# An antibody Fv against an antitoxin domain

The target is the antitoxin Xre/MbcA/ParS-like toxin-binding domain-containing protein from Flavobacteriaceae.

Target sequence: MQDLKKELIDLKKYGESVFEDKTNFEKWLKTKSKALGGITPESLLNSARGIQKVMDALGRIEHGILA

Starting heavy chain (HC) and light chain (LC), each numbered sequentially: VH: EVQLVESGGGLVKPGGSLKLSCAASGFTFSDYIMSWVRQTPEKRLELVAHISRLSFYSYYPDTVKGRFTISRDNAKNTLYLQMSSLKSEDTAMYYCTRLDVSERTLAYWGQGTTLTVSS VL: DIVMTQSHKFMSTSVGDRVSITCKASQDISSYLAWYQQRPGQSPKLLIYSASSRHTGVPDRFTGSGSGTDFTFTISSVQAEDLAVYYCQQGYDESFTFGGGTKLEIK

Computed backbone of the complex, before any changes:
């Protein structure tokens, strides 16, 4: 969807900055997350709402808030 | 020496708008999450907003969400708070703060700038 | 939101006394608790992080303890310059909520 292109670019930039490593960010995207209800972050990247949930999770990681 | 200097406070009528600025120096501004904290006349401290290092994520409590926007210009070492639809309960001293991720604290504070919202 | 409660708004003490200020969290916040001092006319100053660790330059008379929901800040021998309001703050989640503050008055 062309409407999601900017959001996905922004998410990639943000995630790479949070993990300081592209490889670690990509691994996180593919790993089931308890914070997201046991699904992978990448599975949410097909909608604006799902992208925002992943952005919120990255914000919590950046603040050092892990459950 | 870390320095945070707020400006832009003043007297505004309810429903009005105001933009606060914070000039940062003595550290690499883009390496840090920045925050605004306000202190009410009753001396309560309340977080107003956080902004991520590259501006891709911001947090707001429900009390200000939709009315306030935190932003930053890393090239100018400046943090901003755009406030709109102001209410009397927004009257406070507004502090610029630097967030420490490992400690989960606000170790550096400016001197504050006062917003008064009154008829 | 995580509510931080400081049950005493005011406490009176004398120079040389030991004083303790309490803070209770509405849920388990592990040890993600900070204490701040705000002297009259000044900005808040971080004293304690992670419940018990002193921030750089903070005198040894200031200590913190606790975990979970119940936290204590102690001044072992109060000095005149300790006249201030003391706030706790949770760093467990991003809301960074503060206690209502405890004003320490020196007789």
């Amino acid at each position: 969807m062309q409407d999601l292109k900017k959001e996905l670019i922004d998410l990639k930039k943000y995630g790479e900055s949070v993990f300081e490593d592209k490889t670690n960010f990509e691994k996180w995207l593919k790993t089931k997350s308890k914070a997201l209800g046991g699904i992978t972050p990448e599975s949410l990247l097909n909608s604006a709402r799902g992208i925002q949930k992943v952005m919120d999770a990255l914000g919590r990681i950046e603040h050092g808030i892990l459950a | 020496e870390v320095q945070l200097v707020e400006s832009g406070g003043g007297l505004v009528k309810p429903g009005g708008s105001l933009k606060l600025s914070c000039a940062a120096s003595g550290f690499t501004f883009s390496d840090y999450i920045m925050s605004w904290v306000r202190q009410t006349p009753e001396k309560r401290l309340e977080l107003v907003a956080h902004i991520s290092r590259l501006s891709f994520y911001s947090y707001y409590p429900d009390t200000v969400k939709g009315r306030f926007t935190i932003s930053r210009d890393n090239a100018k070492n400046t943090l901003y708070l755009q406030m709109s639809s102001l209410k009397s309960e927004d009257t406070a001293m507004y502090y610029c703060t630097r967030l420490d991720v490992s400690e989960r604290t606000l170790a550096y504070w400016g001197q504050g700038t006062t917003l008064t919202v009154s008829s | 939101d995580i509510v931080m409660t400081q049950s005493h708004k005011f406490m009176s003490t004398s120079v040389g006394d030991r004083v303790s200020i309490t803070c209770k969290a509405s849920q388990d916040i592990s040890s993600y608790l900070a204490w701040y001092q705000q002297r009259p006319g000044q900005s808040p100053k971080l004293l304690i992080y992670s419940a018990s660790s002193r921030h750089t330059g903070v005198p040894d008379r200031f200590t913190g303890s606790g975990s979970g929901t119940d936290f204590t800040f102690t001044i072992s021998s109060v000095q005149a310059e300790d006249l201030a309001v003391y706030y706790c703050q949770q760093g467990y989640d991003e809301s960074f909520t503060f206690g209502g503050g405890t004003k320490l008055e020196i007789k």

All structures and binding changes here are computational predictions, not measurements.

## The heavy-chain loops and the light-chain rim

HC Y57 rests against the target's Y14, D56, G59 and H63, while LC Y92 grazes its I65. Is a candidate with HC Y57M and LC Y92I predicted to bind worse than the starting design?

Yes, worse, so the start remains the current lead. No reliable pose emerges. Methionine may fit the target's helices less well than a flat ring, though either mutation could be responsible.

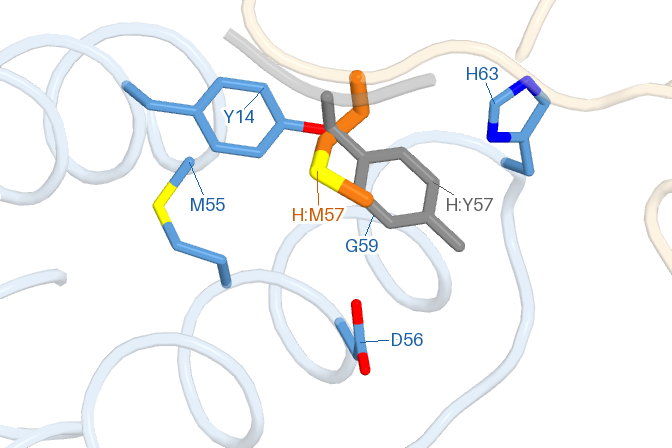
HC Y57M, with the old side chain gray, the new one orange, and target Y14, M55, D56, G59 and H63 blue. These views use one predicted model apiece and draw its polar contacts as dashes; the text counts only contacts that most of the models share.

HC I33 contacts target E62 and H63, and HC S52 meets target Y14. Are HC I33R and HC S52G together expected to enhance or reduce affinity?

They are expected to reduce it, and the candidate's placement is uncertain. Arginine could in principle pair with target E62, but may be too long for the space isoleucine fills.

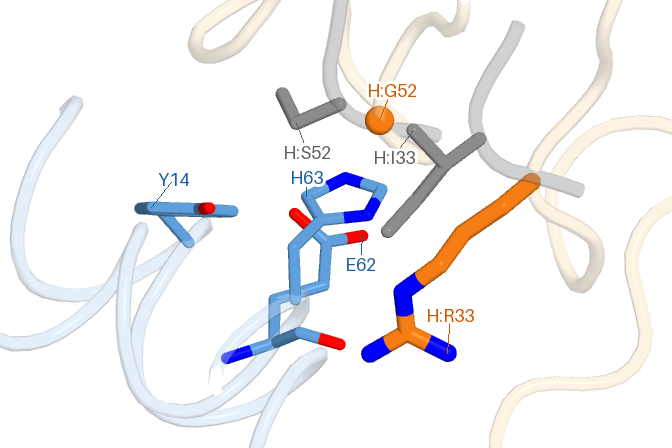
HC I33R and HC S52G with target Y14, E62 and H63.

HC R53 holds target E62 through packing, a salt bridge and a hydrogen bond from its own backbone, while LC D93 brushes target I65. Would HC R53E with LC D93P help or hurt the modelled interaction?

It would hurt. The new contacts are unclear, but the charge reversal probably turns attraction to target E62 into repulsion. Proline may also strain CDR-L3.

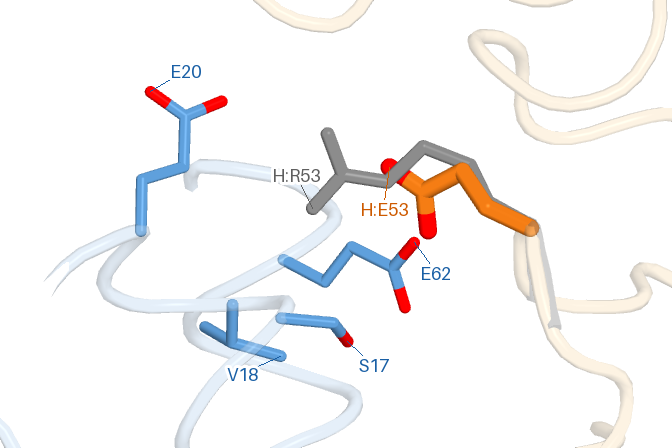
HC R53E laid onto the earlier pose, near target S17, V18, E20 and E62.

HC F56 lies across target D10, K13, Y14 and M55. Does HC F56S, with LC Y92D at the edge of target I65, impair predicted binding?

Yes, it does, and no dependable pose is found. Serine is probably too small to cover the helical surface under the phenyl ring, although a second aromatic is lost too.

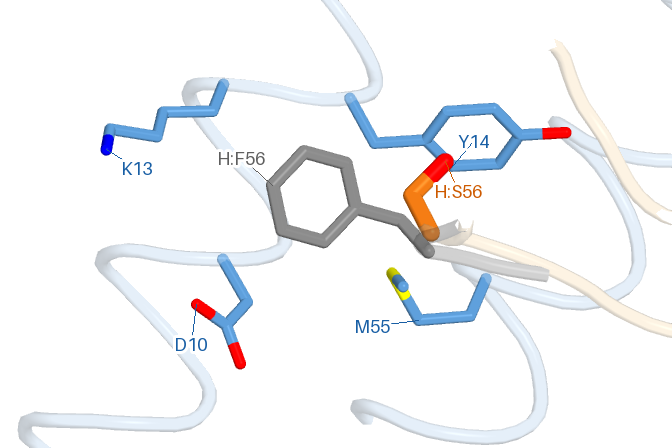
HC F56S laid onto the earlier pose, with target D10, K13, Y14 and M55.

How does computed binding shift, if at all, with HC Y57L and LC Y92F, which replace the tyrosines by target Y14 and I65, respectively?

It shifts downward, with no clear placement. The LC mutation removes only a hydroxyl at the rim, so suspicion falls on leucine, which offers neither a ring nor a polar tip.

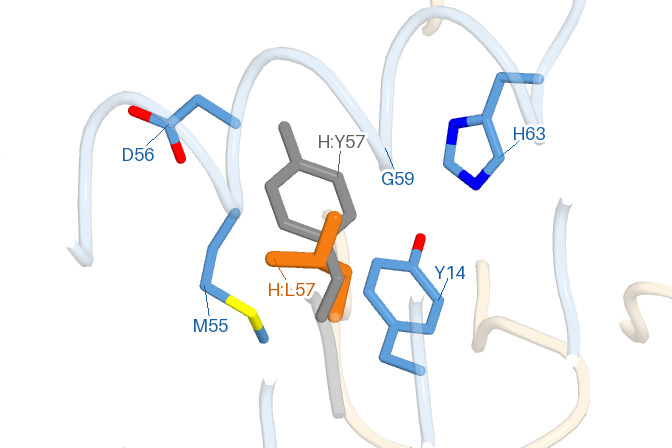
HC Y57L among target Y14, M55, D56, G59 and H63.

HC F56R replaces the ring over target D10, K13, Y14 and M55, and HC L99A shortens a residue that just reaches target H63. Is this candidate predicted to bind worse?

Yes, worse, and its pose is unresolved. Any attraction between arginine and target D10 may be offset by nearby target K13 and the loss of aromatic packing.

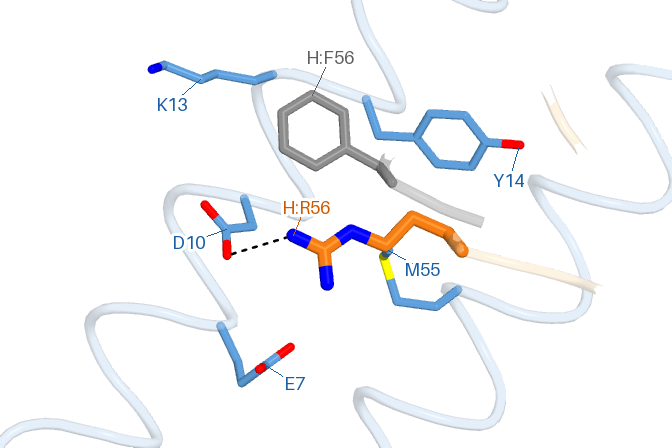
HC F56R with target E7, D10, K13, Y14 and M55.

## HC 57 and the target's helices

HC Y57Q puts an amide where the ring meets target Y14, D56, G59 and H63, and HC L99I alters a glancing contact with target H63. Is the pair expected to raise or lower affinity?

Neither, so the current lead stays. HC Q57 packs against target Y14 and M55 and hydrogen-bonds to D56, while HC I99 still only skims target H63. The new bond plausibly compensates for the lost ring.

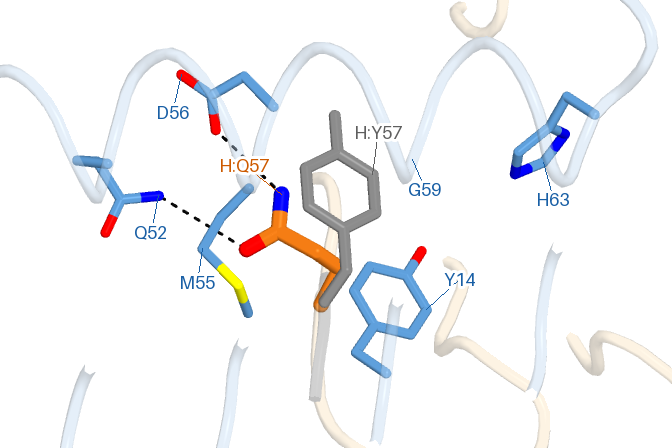
HC Y57Q with target Y14, Q52, M55, D56, G59 and H63.

HC Y57F takes the hydroxyl off that same ring, and LC G91L enlarges a residue with no lasting target contact. Would they help or hurt predicted binding?

Neither, really, and they are not kept. HC F57 retains the tyrosine's contacts, suggesting that the hydroxyl is dispensable, and LC L91 finds no steady partner. Elsewhere, HC H50 gains a hydrogen bond to target H63 and LC E94 settles against target R60, without evident benefit.

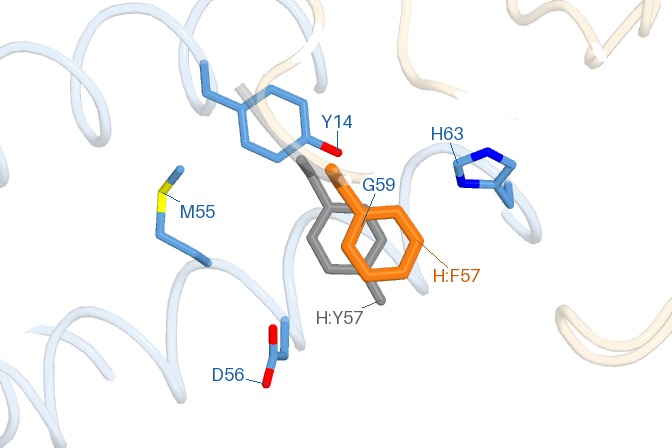
HC Y57F beside target Y14, M55, D56, G59 and H63.

HC Y57H sets a smaller, polar ring at the site by target Y14 and D56, and LC G91D adds charge at a position without steady contact. Does this impair modelled binding?

Yes, it is impaired. With no trustworthy pose, contacts cannot explain why, and the effects of the two mutations cannot be separated.

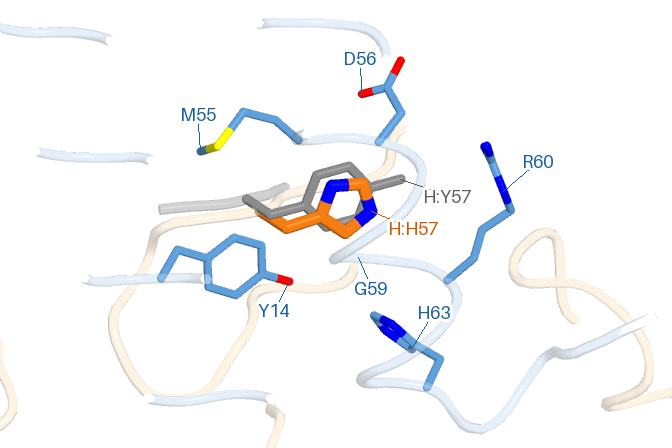
HC Y57H laid onto the earlier pose, with target Y14, M55, D56, G59, R60 and H63.

## Around the target's H63, G64 and I65

HC R104 hydrogen-bonds to the backbone of target G64 and leans on I65, while HC L54 hardly reaches target S17. How does predicted binding move with HC L54I and HC R104T?

It moves downward, and the binding geometry is uncertain. Threonine is probably too short to reach the target's loop as arginine does.

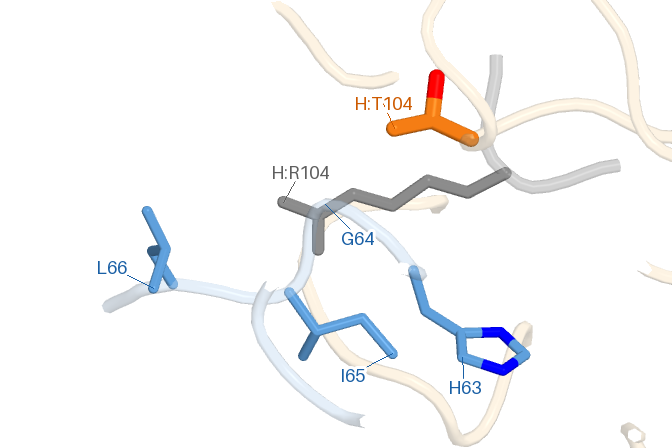
HC R104T near target H63, G64, I65 and L66.

HC I33 sits against target E62 and H63, whereas HC A107 has no consistent target contact. Is a candidate carrying HC I33F and HC A107Y expected to bind worse?

Yes, worse, with no convincing pose. Phenylalanine may crowd the target, or tyrosine may disturb the base of CDR-H3.

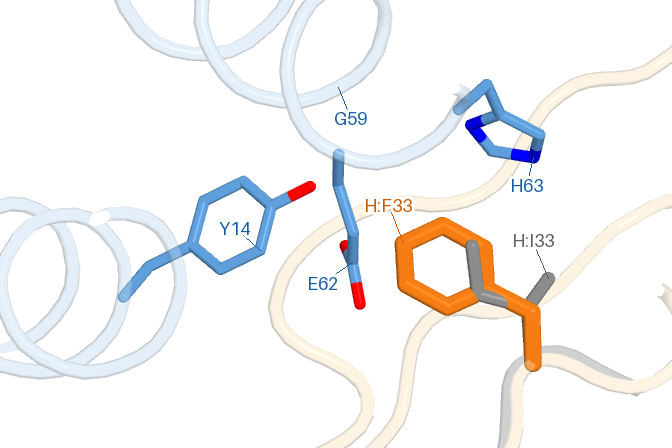
HC I33F laid onto the earlier pose, with target Y14, G59, E62 and H63.

LC E94 lightly touches target R60 and I65, and HC Y57 still covers target Y14, D56, G59 and H63. Is HC Y57H, now paired with LC E94I, expected to enhance or reduce affinity?

It is expected to enhance it greatly, and this candidate becomes the current lead. HC H57 packs against target Y14, M55 and G59 and hydrogen-bonds to D56, while LC I94 rests on target H63. Histidine seems to combine ring packing with a polar bond, and isoleucine adds a nonpolar contact. Since HC Y57H fares worse alongside LC G91D, its partner mutation matters, and histidine alone cannot take the credit.

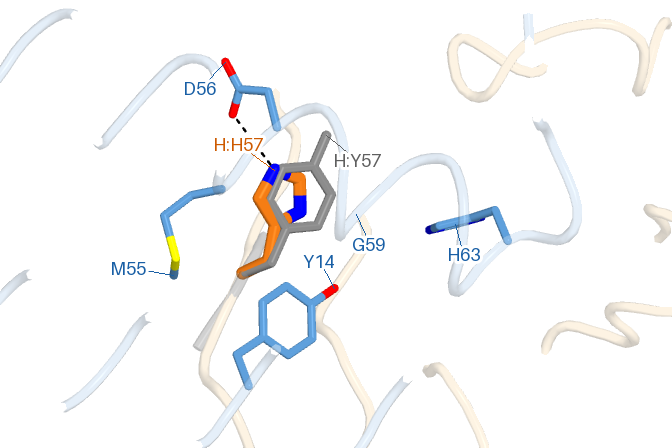
HC Y57H with target Y14, M55, D56, G59 and H63.

## CDR-H1 and CDR-H2

In the current lead, HC S52 touches target Y14 and HC R53 keeps its salt bridge to target E62. Would HC S52W with HC R53N help or hurt the computed interaction?

It would hurt badly, and the candidate cannot be placed reliably. Asparagine gives up the charge pairing, and tryptophan probably overfills a site that held serine.

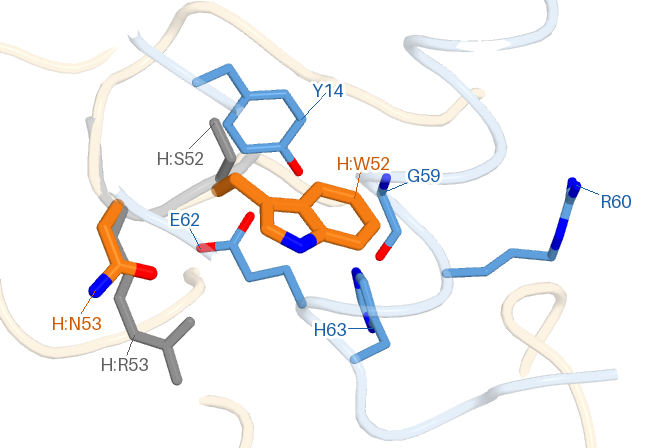
HC S52W and HC R53N laid onto the earlier pose, with target Y14, G59, R60, E62 and H63.

HC F56 now covers target D10, K13 and Y14, and HC H57 bonds to target D56. Does HC F56W, with the reversion HC H57Y, impair predicted binding?

Yes, severely. No firm pose is available, but the bond to target D56 is probably lost, and two larger neighboring rings may compete for room around target Y14.

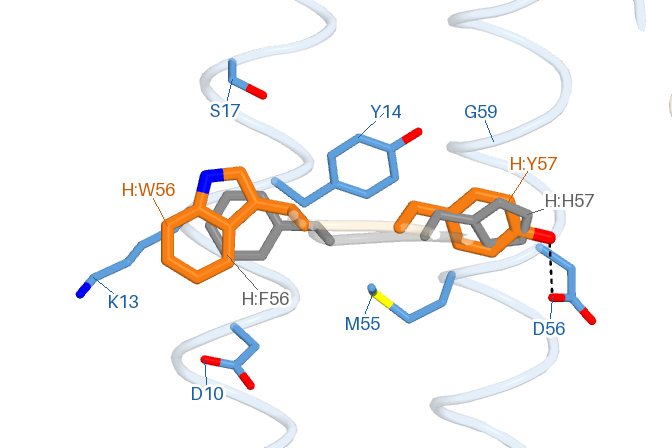
HC H57Y and HC F56W with target D10, K13, Y14, S17, M55, D56 and G59.

HC I33 packs against target E62 and H63, and HC R53 pairs with that same glutamate. What happens to modelled binding with HC I33M and HC R53F?

It falls steeply, leaving the contacts uncertain. Phenylalanine cannot form a salt bridge, which is a likely cause, though flexible methionine may contribute.

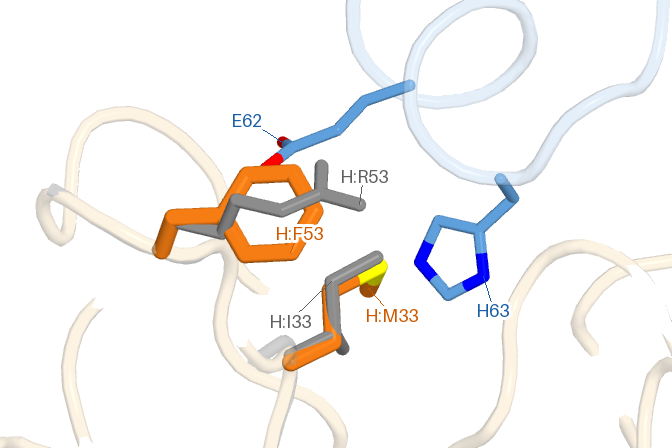
HC R53F and HC I33M laid onto the earlier pose, beside target E62 and H63.

## CDR-H3 and its neighbors

HC R104 engages target G64 and I65, and LC I94 lies against target H63. Is the candidate with HC R104D and LC I94R predicted to bind worse?

Yes, far worse, and it has no well-defined pose. Aspartate lacks arginine's reach and hydrogen-bond donors. The new LC arginine may also lose nonpolar packing and be repelled by target R60.

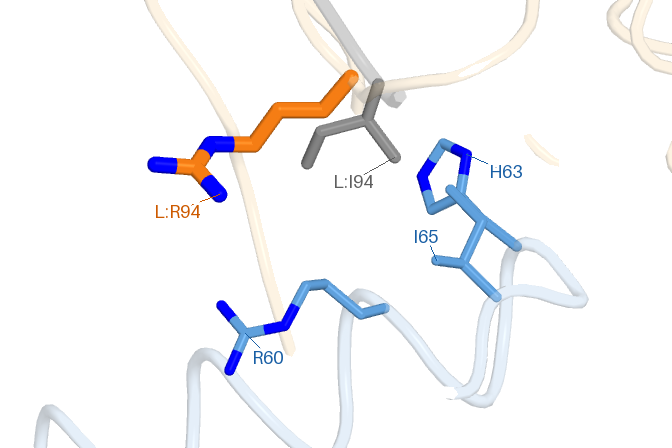
LC I94R laid onto the earlier pose, with target R60, H63 and I65.

HC S52 contacts target Y14, and HC V101 contacts target H63. Are HC S52G and HC V101T expected to strengthen or weaken binding?

They are expected to strengthen it, and both join the current lead. HC T101 still packs against target H63, while HC G52 only grazes target E62. HC R53 trades its packing on E62 for a hydrogen bond to that residue's backbone. Glycine may let CDR-H2 settle differently, and threonine may suit the polar histidine, but neither is tested alone.

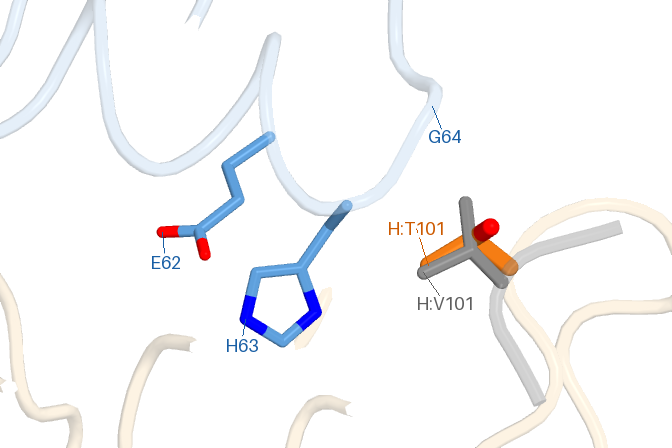
HC V101T with target E62, H63 and G64.

HC I33 still meets target E62 and H63, and HC R104 still holds target G64 and I65. Would HC I33F with HC R104I help or hurt predicted binding?

It would hurt greatly, so the current lead stands. The pose is uncertain, but isoleucine's side chain cannot hydrogen-bond to target G64, and phenylalanine may again be too bulky.

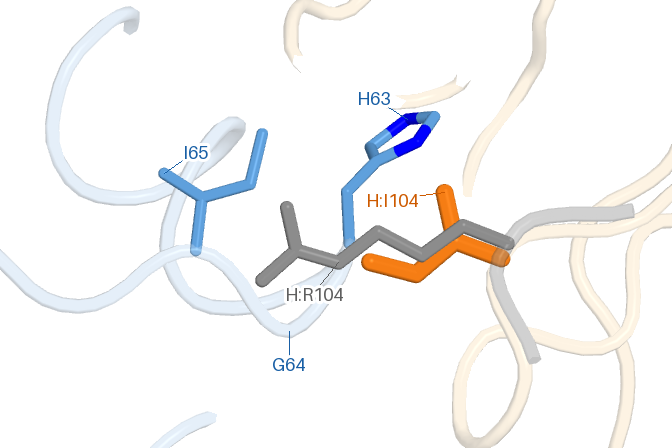
HC R104I laid onto the earlier pose, near target H63, G64 and I65.

## The whole interface

The best design carries HC S52G, HC Y57H, HC V101T and LC E94I. It is predicted to bind far better than the start, with moderate confidence in the modelled interface.

Its sequence: VH: EVQLVESGGGLVKPGGSLKLSCAASGFTFSDYIMSWVRQTPEKRLELVAHIGRLSFHSYYPDTVKGRFTISRDNAKNTLYLQMSSLKSEDTAMYYCTRLDTSERTLAYWGQGTTLTVSS VL: DIVMTQSHKFMSTSVGDRVSITCKASQDISSYLAWYQQRPGQSPKLLIYSASSRHTGVPDRFTGSGSGTDFTFTISSVQAEDLAVYYCQQGYDISFTFGGGTKLEIK

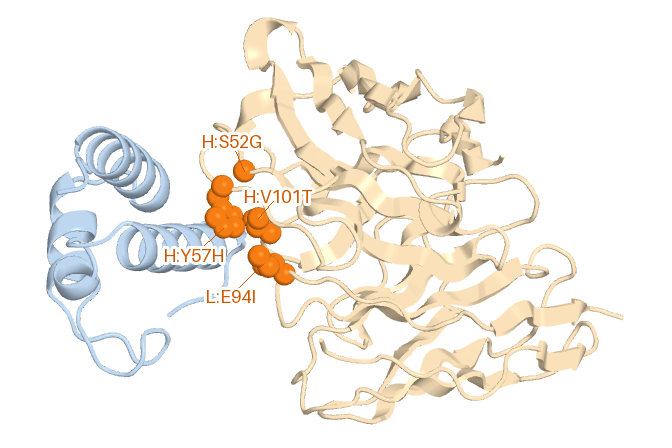
The final complex, with the target pale blue, the binder pale orange and the side chains that differ from the start as orange spheres.

On the target's helices, the predictions favor phenylalanine at HC 56 over target K13 and Y14. Beside it, they favor a side chain at HC 57 that packs against target Y14 and hydrogen-bonds to D56, best seen with histidine accompanied by LC I94.

Around target H63, they favor close packing from HC I33, HC H50, HC T101 and the nonpolar LC I94, with the threonine accompanied by glycine at HC 52. Two arginines appear to anchor this region: HC R53 pairs with target E62, and HC R104 reaches the backbone of target G64.

The predictions disfavor candidates that replace either arginine or HC F56, put longer or bulkier residues at HC 33 or HC 52, use methionine or leucine at HC 57, or place arginine at LC 94. Because every candidate carries paired mutations, these single-position preferences remain inferences.